Antibody substitutions against a phage tail assembly chaperone

The surface this antibody Fv covers is mostly helical, with hydrophobic patches lying between an acidic stretch and a run of lysines. It belongs to phage tail assembly chaperone protein E (or 41 or 14) from Clostridiaceae. All structures and binding effects described here are computed, and none is measured.

Target sequence: MARKISVKPVERIELEFADGTKKDILFSAASVATLDEEFDGALKVVSKIQTQPYETGAKIIYAGMKVCDDSITLDEVKALTVEMPFDIIMELIEEFTNNLSKTMNKKDIGAFKKDFIKEILQNMK

Starting antibody: VH: QVQLKQSGAELVRPGASVKLSCKASGYIFTLNNINWLKKRPGQGLEWIARIAPLRGETYYNENFKDKATLTAEKSSSNVYMQLSSLTSEDSAVYFCARDLALDFLPFGYLIDVWGTGTTVTVSS VL: DIVMTQSQKFMSTSGGDRVSITCKTSQNVGDDLAWFQQKPGQSPKLLIYSMDARYTGVSDRFTGSGSGTEFIFTISYAQSEDLADYFCHQLYEPPLTFGAGTKLELK

Folding the sequences together gives this model.
């Protein structure tokens, strides 16, 4: 008898811009993999938020958009984020980290927290 | 430099309310949480509550949920704590303190920068 | 609530000596423990976070160690500016709780 594993899909986020443009975001394991493969990983990307909030936001948003549209580029996302209210960028970063934390056990969260704090303090030097 | 400047000392009567303020500067206000803490002589610090200024979301210590109300004003980078129905038990030094870790990380509490403190004295 | 116990209310130093302050927790808090210094009339200052990591600008004379439920804060060479109240604090789960403090005094 095969082992059954139930898969609960992660919810998509739809951004609608003033010109009617719509972009979908999915914060999943694939978006974390994009951060790992194309940048220095989720921990180091998020740790620069105090010093590089717009670039941090652009990279995270890009990682989520790329899941939904493999043709999107970081430069296209940077152009979109320049026009976005700062609070909206922060809310999307919050959604990313909240989704990630929901899948982690308490031990993994503790290890991530220690490494994250070290990185954010190092970036604030 | 990161600074939290608190309002001045308060002398109040039992049964009254008081609103304490905490002005943040030197960092992006909406990126970090603000905690409020109580210090009485001979006792350890008590954590009252925290607020995430981005959306105004709050999380209260059960012992203080009927005593304290936290609000944030993003435009001025201020956090406020209102204390209600004051008694002599509320006489203390109250601190606001920045939580360096982001609110949306689970267990993201790291208090690194403290405010100047506000002494509240409830007259008998 | 996680109870933080600093059994030593006072510690004495004659200067230049090694001072160790203990903190016990009522349950396992992993590495989520911090140490603060507070001088009279001043705000607390973070010294040690994540059990053994020094905050920015903190002297290497200050060290933290321990595990789980028992933690030690050490000043390797006590100086006059180290006369202060020292308290531990757990970051494992709300409500955040603090030790009552250990006052370092001149002998």
């Amino acid at each position: 008898m095969a082992r059954k594993i139930s898969v609960k899909p992660v919810e998509r986020i739809e951004l609608e811009f003033a010109d009617g443009t719509k972009k979908d975001i999915l914060f999943s394991a694939a978006s974390v993999a994009t951060l790992d493969e194309e940048f220095d990983g989720a921990l180091k990307v998020v740790s620069k938020i105090q010093t590089q909030p717009y670039e941090t936001g652009a990279k995270i948003i890009y990682a989520g958009m790329k899941v939904c549209d493999d043709s999107i580029t970081l430069d296209e996302v940077k152009a979109l984020t320049v026009e976005m209210p700062f609070d909206i960028i922060m809310e999307l970063i919050e959604e990313f980290t909240n989704n990630l934390s929901k899948t982690m056990n308490k031990k993994d969260i503790g290890a991530f927290k220690k490494d994250f704090i070290k990185e954010i303090l190092q970036n604030m030097k | 430099q990161v600074q939290l400047k608190q309002s001045g000392a308060e002398l109040v009567r039992p049964g009254a309310s008081v609103k304490l303020s905490c002005k943040a500067s030197g960092y992006i206000f909406t990126l970090n949480n603000i905690n409020w803490l109580k210090k009485r002589p001979g006792q350890g610090l008590e954590w009252i509550a925290r607020i995430a200024p981005l959306r105004g979301e709050t999380y209260y210590n059960e012992n203080f949920k009927d005593k304290a109300t936290l609000t944030a004003e993003k435009s001025s980078s201020n956090v406020y704590m209102q204390l209600s129905s004051l008694t002599s038990e509320d006489s203390a030094v109250y601190f606001c303190a920045r939580d360096l870790a982001l609110d949306f990380l689970p267990f993201g509490y790291l208090i690194d920068v403290w405010g100047t403190g506000t002494t509240v004295t409830v007259s008998s | 609530d996680i109870v933080m116990t600093q059994s030593q209310k006072f510690m004495s130093t004659s200067g230049g000596d090694r001072v160790s302050i203990t903190c016990k927790t009522s349950q396992n808090v992993g590495d989520d423990l911090a140490w603060f210094q507070q001088k009279p009339g001043q705000s607390p200052k973070l010294l040690i976070y994540s059990m053994d990591a020094r905050y920015t600008g903190v002297s290497d004379r200050f060290t933290g160690s321990g595990s789980g439920t028992e933690f030690i804060f050490t000043i390797s060479y006590a100086q006059s500016e180290d006369l202060a109240d020292y308290f531990c604090h757990q970051l494992y789960e709300p409500p955040l709780t603090f030790g009552a403090g250990t006052k370092l005094e001149l002998k």

HC and LC mark the antibody's heavy and light chains, numbered sequentially along each chain. At the start, the HC covers target Ile49, Gln50, Phe86 and Met90 and forms salt bridges with target Asp87 and Glu91. Its CDR3 loop lays hydrophobic side chains along the target from Ile93 to Met124, while acidic LC residues meet target Lys106, Lys113 and Lys114.

1. HC Leu31→Phe with HC Leu102→Phe scores about level with the starting design. HC Phe31 trades target Ile49 for Pro53 and Phe86, and HC Phe102 leaves target Phe116 for Ile49, Ile93, Glu94 and Thr97. Contacts elsewhere lapse, so the larger rings seem to redistribute packing without improving it. Neither is kept.

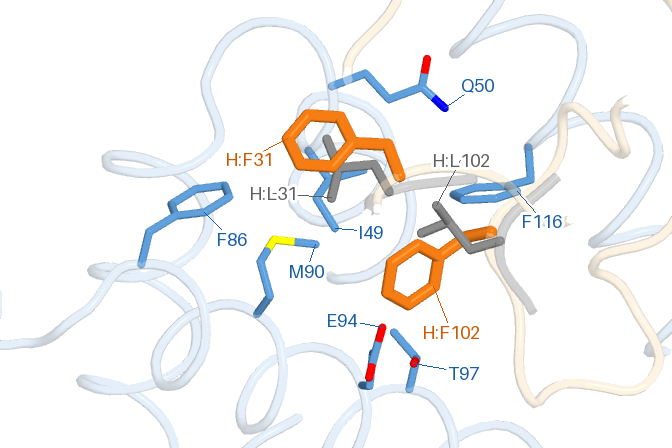
HC Leu31→Phe and HC Leu102→Phe, with old side chains gray, new ones orange, and target residues including Ile49, Phe86 and Phe116 blue. Each close-up shows one of several predicted models, with close polar atoms joined by dashes; the text counts only contacts that most of the models share.

2. HC Leu54→Ile with HC Phe107→Leu leaves predicted binding much the same. HC Ile54 holds target Met90 but loses Asp87, and HC Leu107 only grazes target Ile109 and Lys113, where the ring had packed. The contacts do not explain why these losses cost so little. The starting design stays.

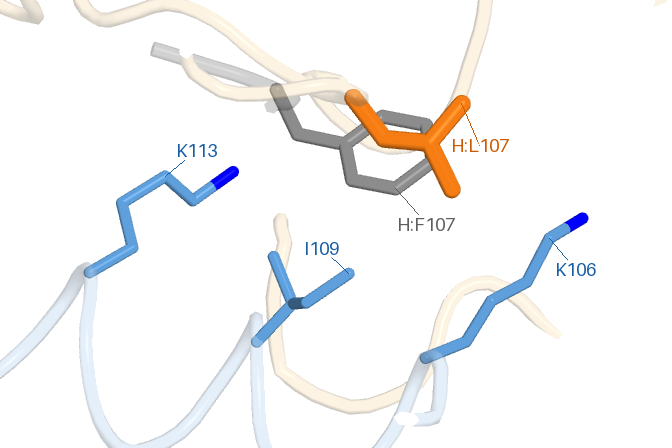
HC Phe107→Leu beside target Lys106, Ile109 and Lys113.

3. HC Leu110→Asp with LC Leu91→Gly is comparable to the start by the score. The aspartate still rests against target Ile117 and adds a salt bridge to Lys113, but that lysine loses its hydrogen bonds to the backbone at LC 91 and HC Phe107. Gain and loss may cancel, and the pair is dropped.

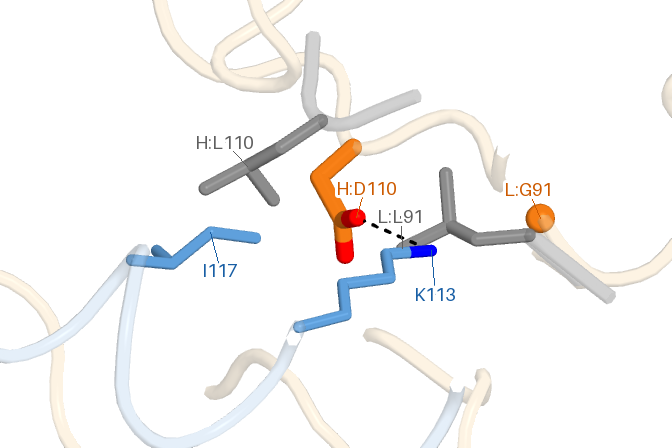
HC Leu110→Asp and LC Leu91→Gly with target Lys113 and Ile117.

4. HC Arg55→Lys with HC Tyr109→Gln is about as likely to bind as the start, by the model. HC 55 stays positive, and its salt bridge moves from target Glu91 to Glu94, suggesting that this acidic stretch accepts either base. HC 109 merely brushes target Lys113 in both forms. Neither substitution is retained.

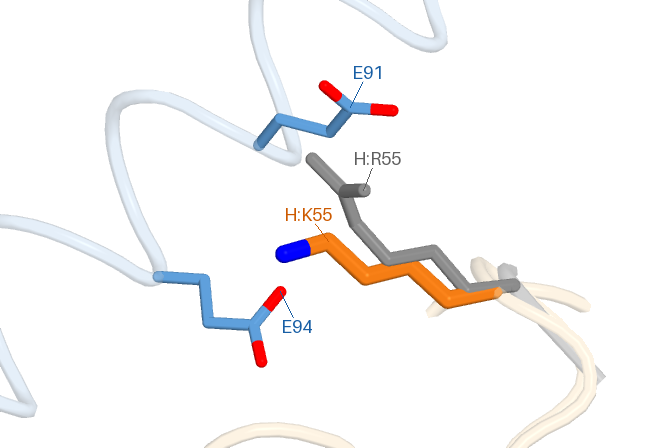
HC Arg55→Lys near target Glu91 and Glu94.

5. HC Leu31→Phe, HC Leu54→Asn and HC Tyr109→Arg together make a poorer predicted binder than the start. HC Phe31 exchanges target Ile49 and Met90 for Pro53 and Phe86, while HC Arg109 hardly reaches the target. Polar HC Asn54 gives up the leucine's packing on target Asp87 and Met90, and HC Lys74 loses its bridge to Asp87. Uncovering the methionine is a plausible cause, though no substitution can be blamed alone. All three are discarded.

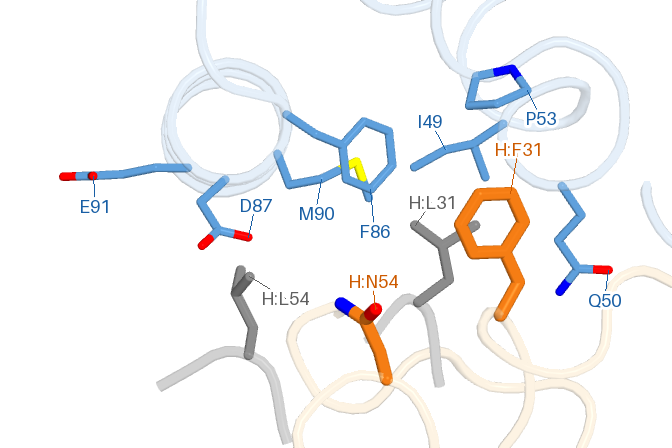
HC Leu31→Phe and HC Leu54→Asn among target residues including Gln50, Asp87 and Met90.

6. HC Leu31→Val with LC Asp31→Glu scores above the start. The smaller valine keeps target Ile49, Gln50 and Met90, while HC Tyr27 and Ile28 settle against Gln50, the latter adding a backbone hydrogen bond. Glutamate, one methylene longer than aspartate, turns a marginal contact with target Lys114 into a salt bridge. Either change may account for the gain, which comes even though HC Leu100 loses its packing. This becomes the best design so far.

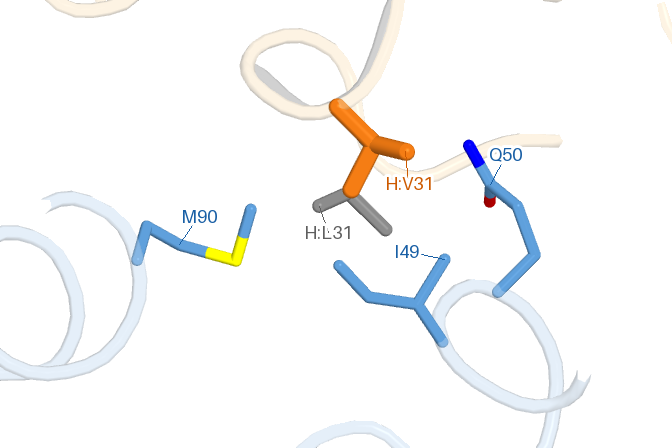
HC Leu31→Val with target Ile49, Gln50 and Met90.

7. HC Leu105→Ser gives a better predicted binder than candidate 6. There the leucine lies against target Ile109, whereas serine only skims the polar target residues Thr97, Asn98 and Ser101. Meanwhile HC Leu100 regains target Ile120, Leu121 and Met124. A small polar side chain may let the rest of the loop sit more comfortably. The serine is carried forward.

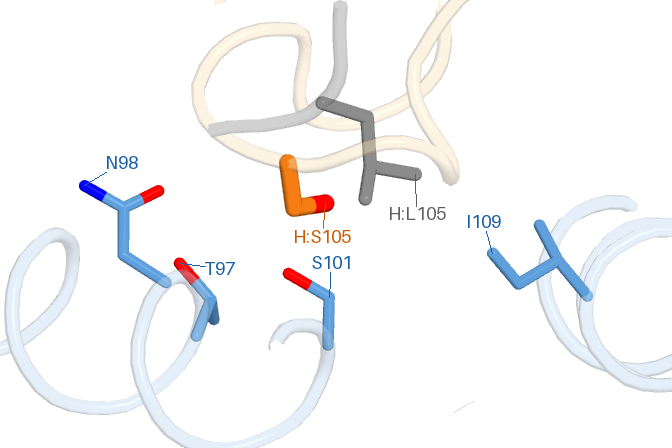
HC Leu105→Ser alongside target Thr97, Asn98, Ser101 and Ile109.

8. HC Tyr109→Thr scores on a par with candidate 7. Tyrosine makes only glancing contact with target Lys113, as threonine does with Lys113 and Ile117. The position appears peripheral, and tyrosine stays.

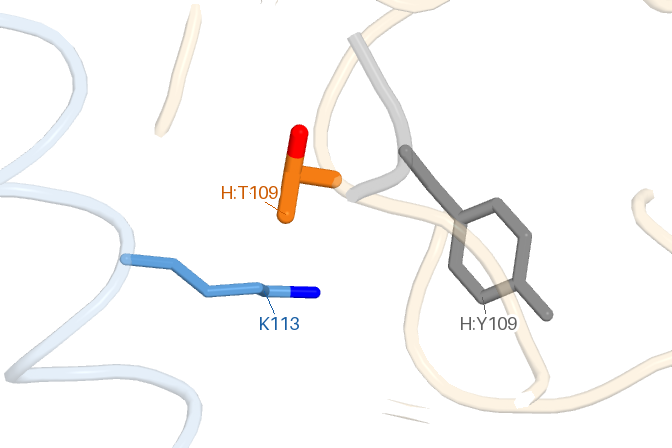
HC Tyr109→Thr near target Lys113.

9. LC Ala53→Asp is neither superior nor inferior to candidate 7 by the score. Alanine scarcely reaches target Lys114 and Lys118, while aspartate forms a salt bridge with Lys118. However, HC Phe107 comes off target Phe112 and Phe116, and LC Ser50 loses a backbone hydrogen bond to Lys114, which may offset the new bridge. The candidate is set aside.

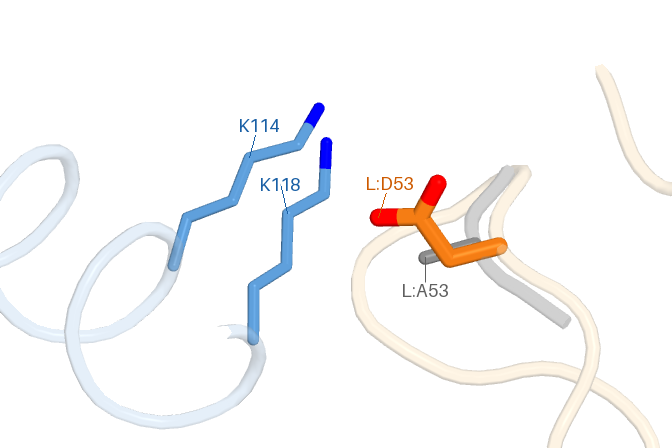
LC Ala53→Asp with target Lys114 and Lys118.

10. HC Thr30→Leu, HC Arg55→Lys and LC Ala53→Asp together score about the same as candidate 7. HC Leu30 firms up a faint contact with target Phe86, and LC Asp53 again pairs with target Lys118. HC Lys55, though, bridges only target Glu94, where arginine by now bridges Glu95 too, and HC CDR3 sheds some hydrophobic packing. The best design so far is unchanged.

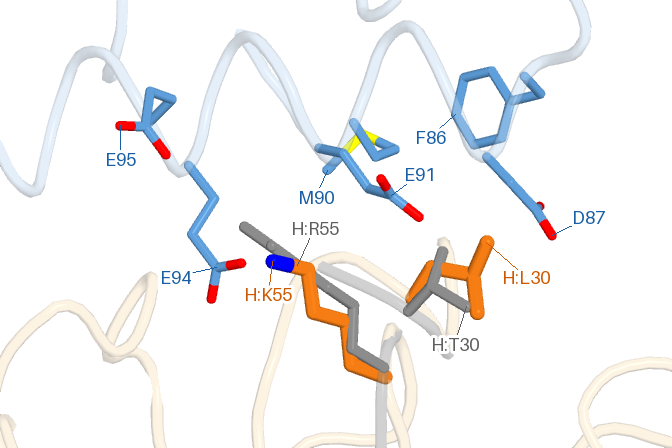
HC Arg55→Lys and HC Thr30→Leu facing target residues including Phe86, Glu91, Glu94 and Glu95.

11. HC Phe104→Leu makes no clear difference to predicted binding. A backbone hydrogen bond to target Asn98 disappears, and leucine only grazes target Glu94. The ring seems dispensable, but replacing it gains nothing, so it remains.

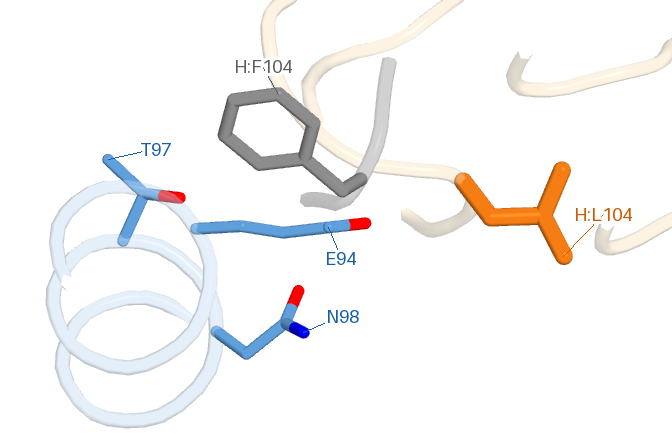
HC Phe104→Leu beside target Glu94, Thr97 and Asn98.

12. LC Leu91→Tyr with LC Tyr92→Trp is about as likely to bind as candidate 7, by the model. LC Tyr91 keeps the backbone hydrogen bond to target Lys113 and adds packing on Ile117. LC Trp92 stays on target Lys106 and gains its own backbone bond to Lys113. Contacts lost at target Met124 and Lys114 may balance these additions, and the pair is not adopted.

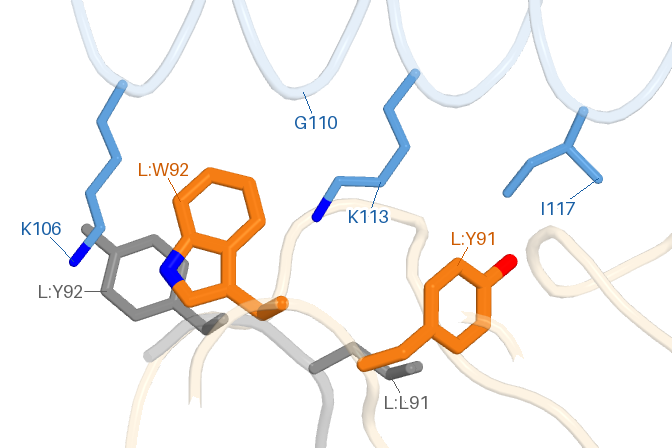
LC Tyr92→Trp and LC Leu91→Tyr with target Lys106, Gly110, Lys113 and Ile117.

13. LC Leu91→Asn roughly matches candidate 7 in score and is not kept. The hydrogen bond to target Lys113 persists, as suits a bond made by the backbone. Leucine, tyrosine and asparagine all support it, although it is absent from the glycine candidate.

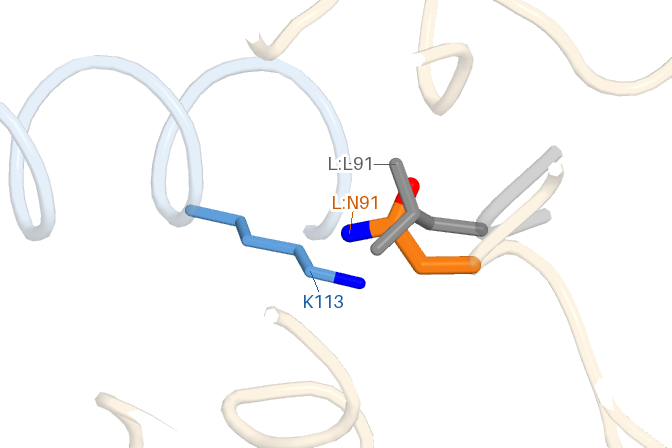
LC Leu91→Asn next to target Lys113.

14. HC Tyr27→Leu is less likely to bind than candidate 7, by the model. Tyrosine lies against target Gln50, but leucine finds no lasting contact, and HC Ile28 also loses its packing and backbone hydrogen bond there. New Gln50 contacts from HC Val31 and Leu100 evidently do not compensate. The aromatic ring may help position this loop, and it stays.

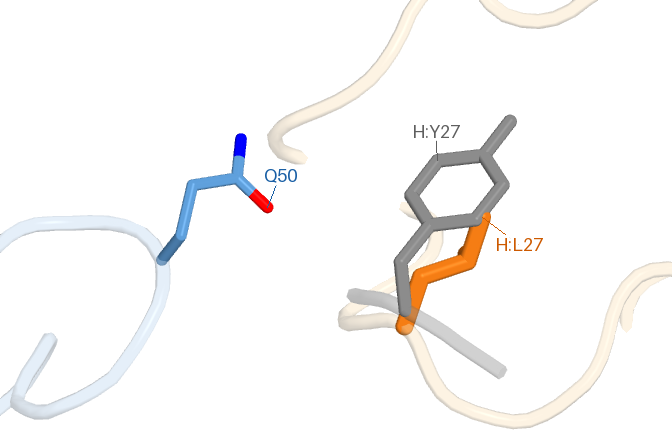
HC Tyr27→Leu at target Gln50.

15. HC Ala101→Gly, LC Ala53→Asp and LC Leu91→Tyr together are superior to candidate 7 by the score. LC Asp53 bridges to target Lys118, and LC Tyr91 keeps its backbone bond to target Lys113 while packing against it, as LC Asp32 now does too. HC 101 has no stable target contact in either form, though glycine may give the loop more freedom. A close approach of like charges between HC Glu57 and target Glu94 also disappears. Both LC substitutions appeared earlier without a gain, so the benefit may lie in the glycine or in the combination. All three are carried forward.

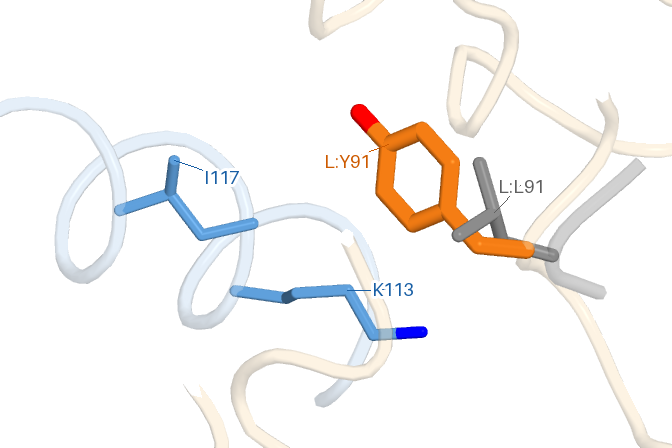
LC Leu91→Tyr with target Lys113 and Ile117.

16. LC Glu31→Asn, LC Asp32→Tyr and LC Ser50→Thr together score below candidate 15. Removing the two acids removes their salt bridges to target Lys114 and Lys113. LC Tyr32 instead hydrogen bonds to the backbone of target Gly110, and LC Thr50 rests on target Lys114 as serine did. Lost charge pairing is the likeliest explanation, though the substitutions are not tested separately. None is kept.

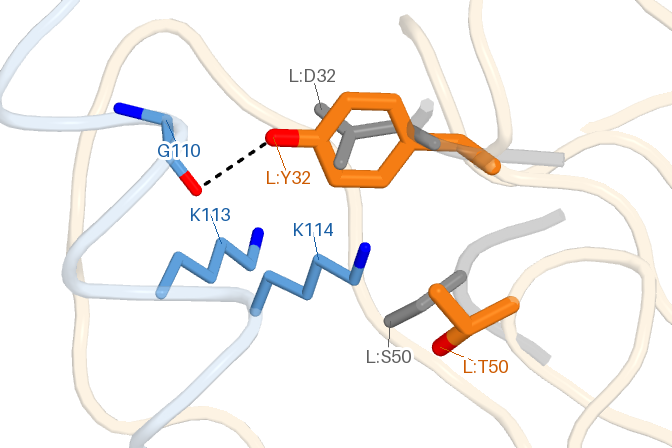
LC Asp32→Tyr and LC Ser50→Thr near target Gly110, Lys113 and Lys114.

The best design overall is candidate 15, a far better predicted binder than the start, with a confidently modelled interface. It carries HC Leu31→Val, HC Ala101→Gly, HC Leu105→Ser, LC Asp31→Glu, LC Ala53→Asp and LC Leu91→Tyr.

Final antibody: VH: QVQLKQSGAELVRPGASVKLSCKASGYIFTVNNINWLKKRPGQGLEWIARIAPLRGETYYNENFKDKATLTAEKSSSNVYMQLSSLTSEDSAVYFCARDLGLDFSPFGYLIDVWGTGTTVTVSS VL: DIVMTQSQKFMSTSGGDRVSITCKTSQNVGEDLAWFQQKPGQSPKLLIYSMDDRYTGVSDRFTGSGSGTEFIFTISYAQSEDLADYFCHQYYEPPLTFGAGTKLELK

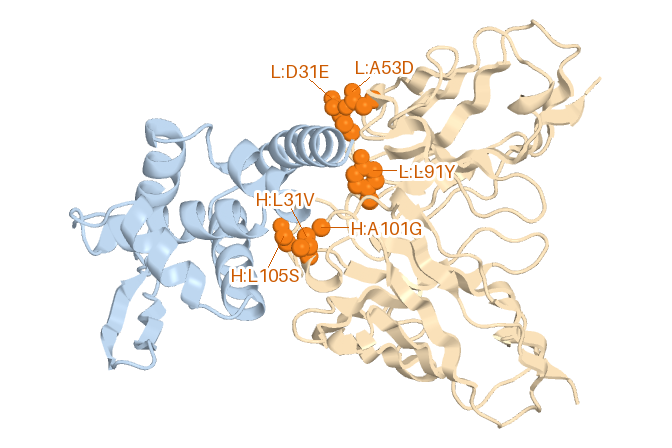
The whole final complex, with the target pale blue, the antibody pale orange, and side chains that differ from the start as orange spheres.

Against this target, the predictions favor hydrophobic packing flanked by complementary charges. Acids at LC 31, 32 and 53 pair with target Lys114, Lys113 and Lys118, with LC Tyr91 also holding Lys113, while bases at HC 55 and 74 meet the acidic stretch. Around target Gln50 and Met90, the favored arrangement has an aromatic at HC 27, a compact valine at HC 31 and an aliphatic side chain at HC 54. HC Leu100, Leu102, Phe107 and Leu110 cover the hydrophobic surface, accompanied by small residues at HC 101 and 105. The predictions discourage leucine at HC 27 and, less separably, a polar residue at HC 54 or neutral ones at LC 31 and 32. Extra bulk or an added salt bridge tends to bring no predicted gain when contacts elsewhere loosen in exchange.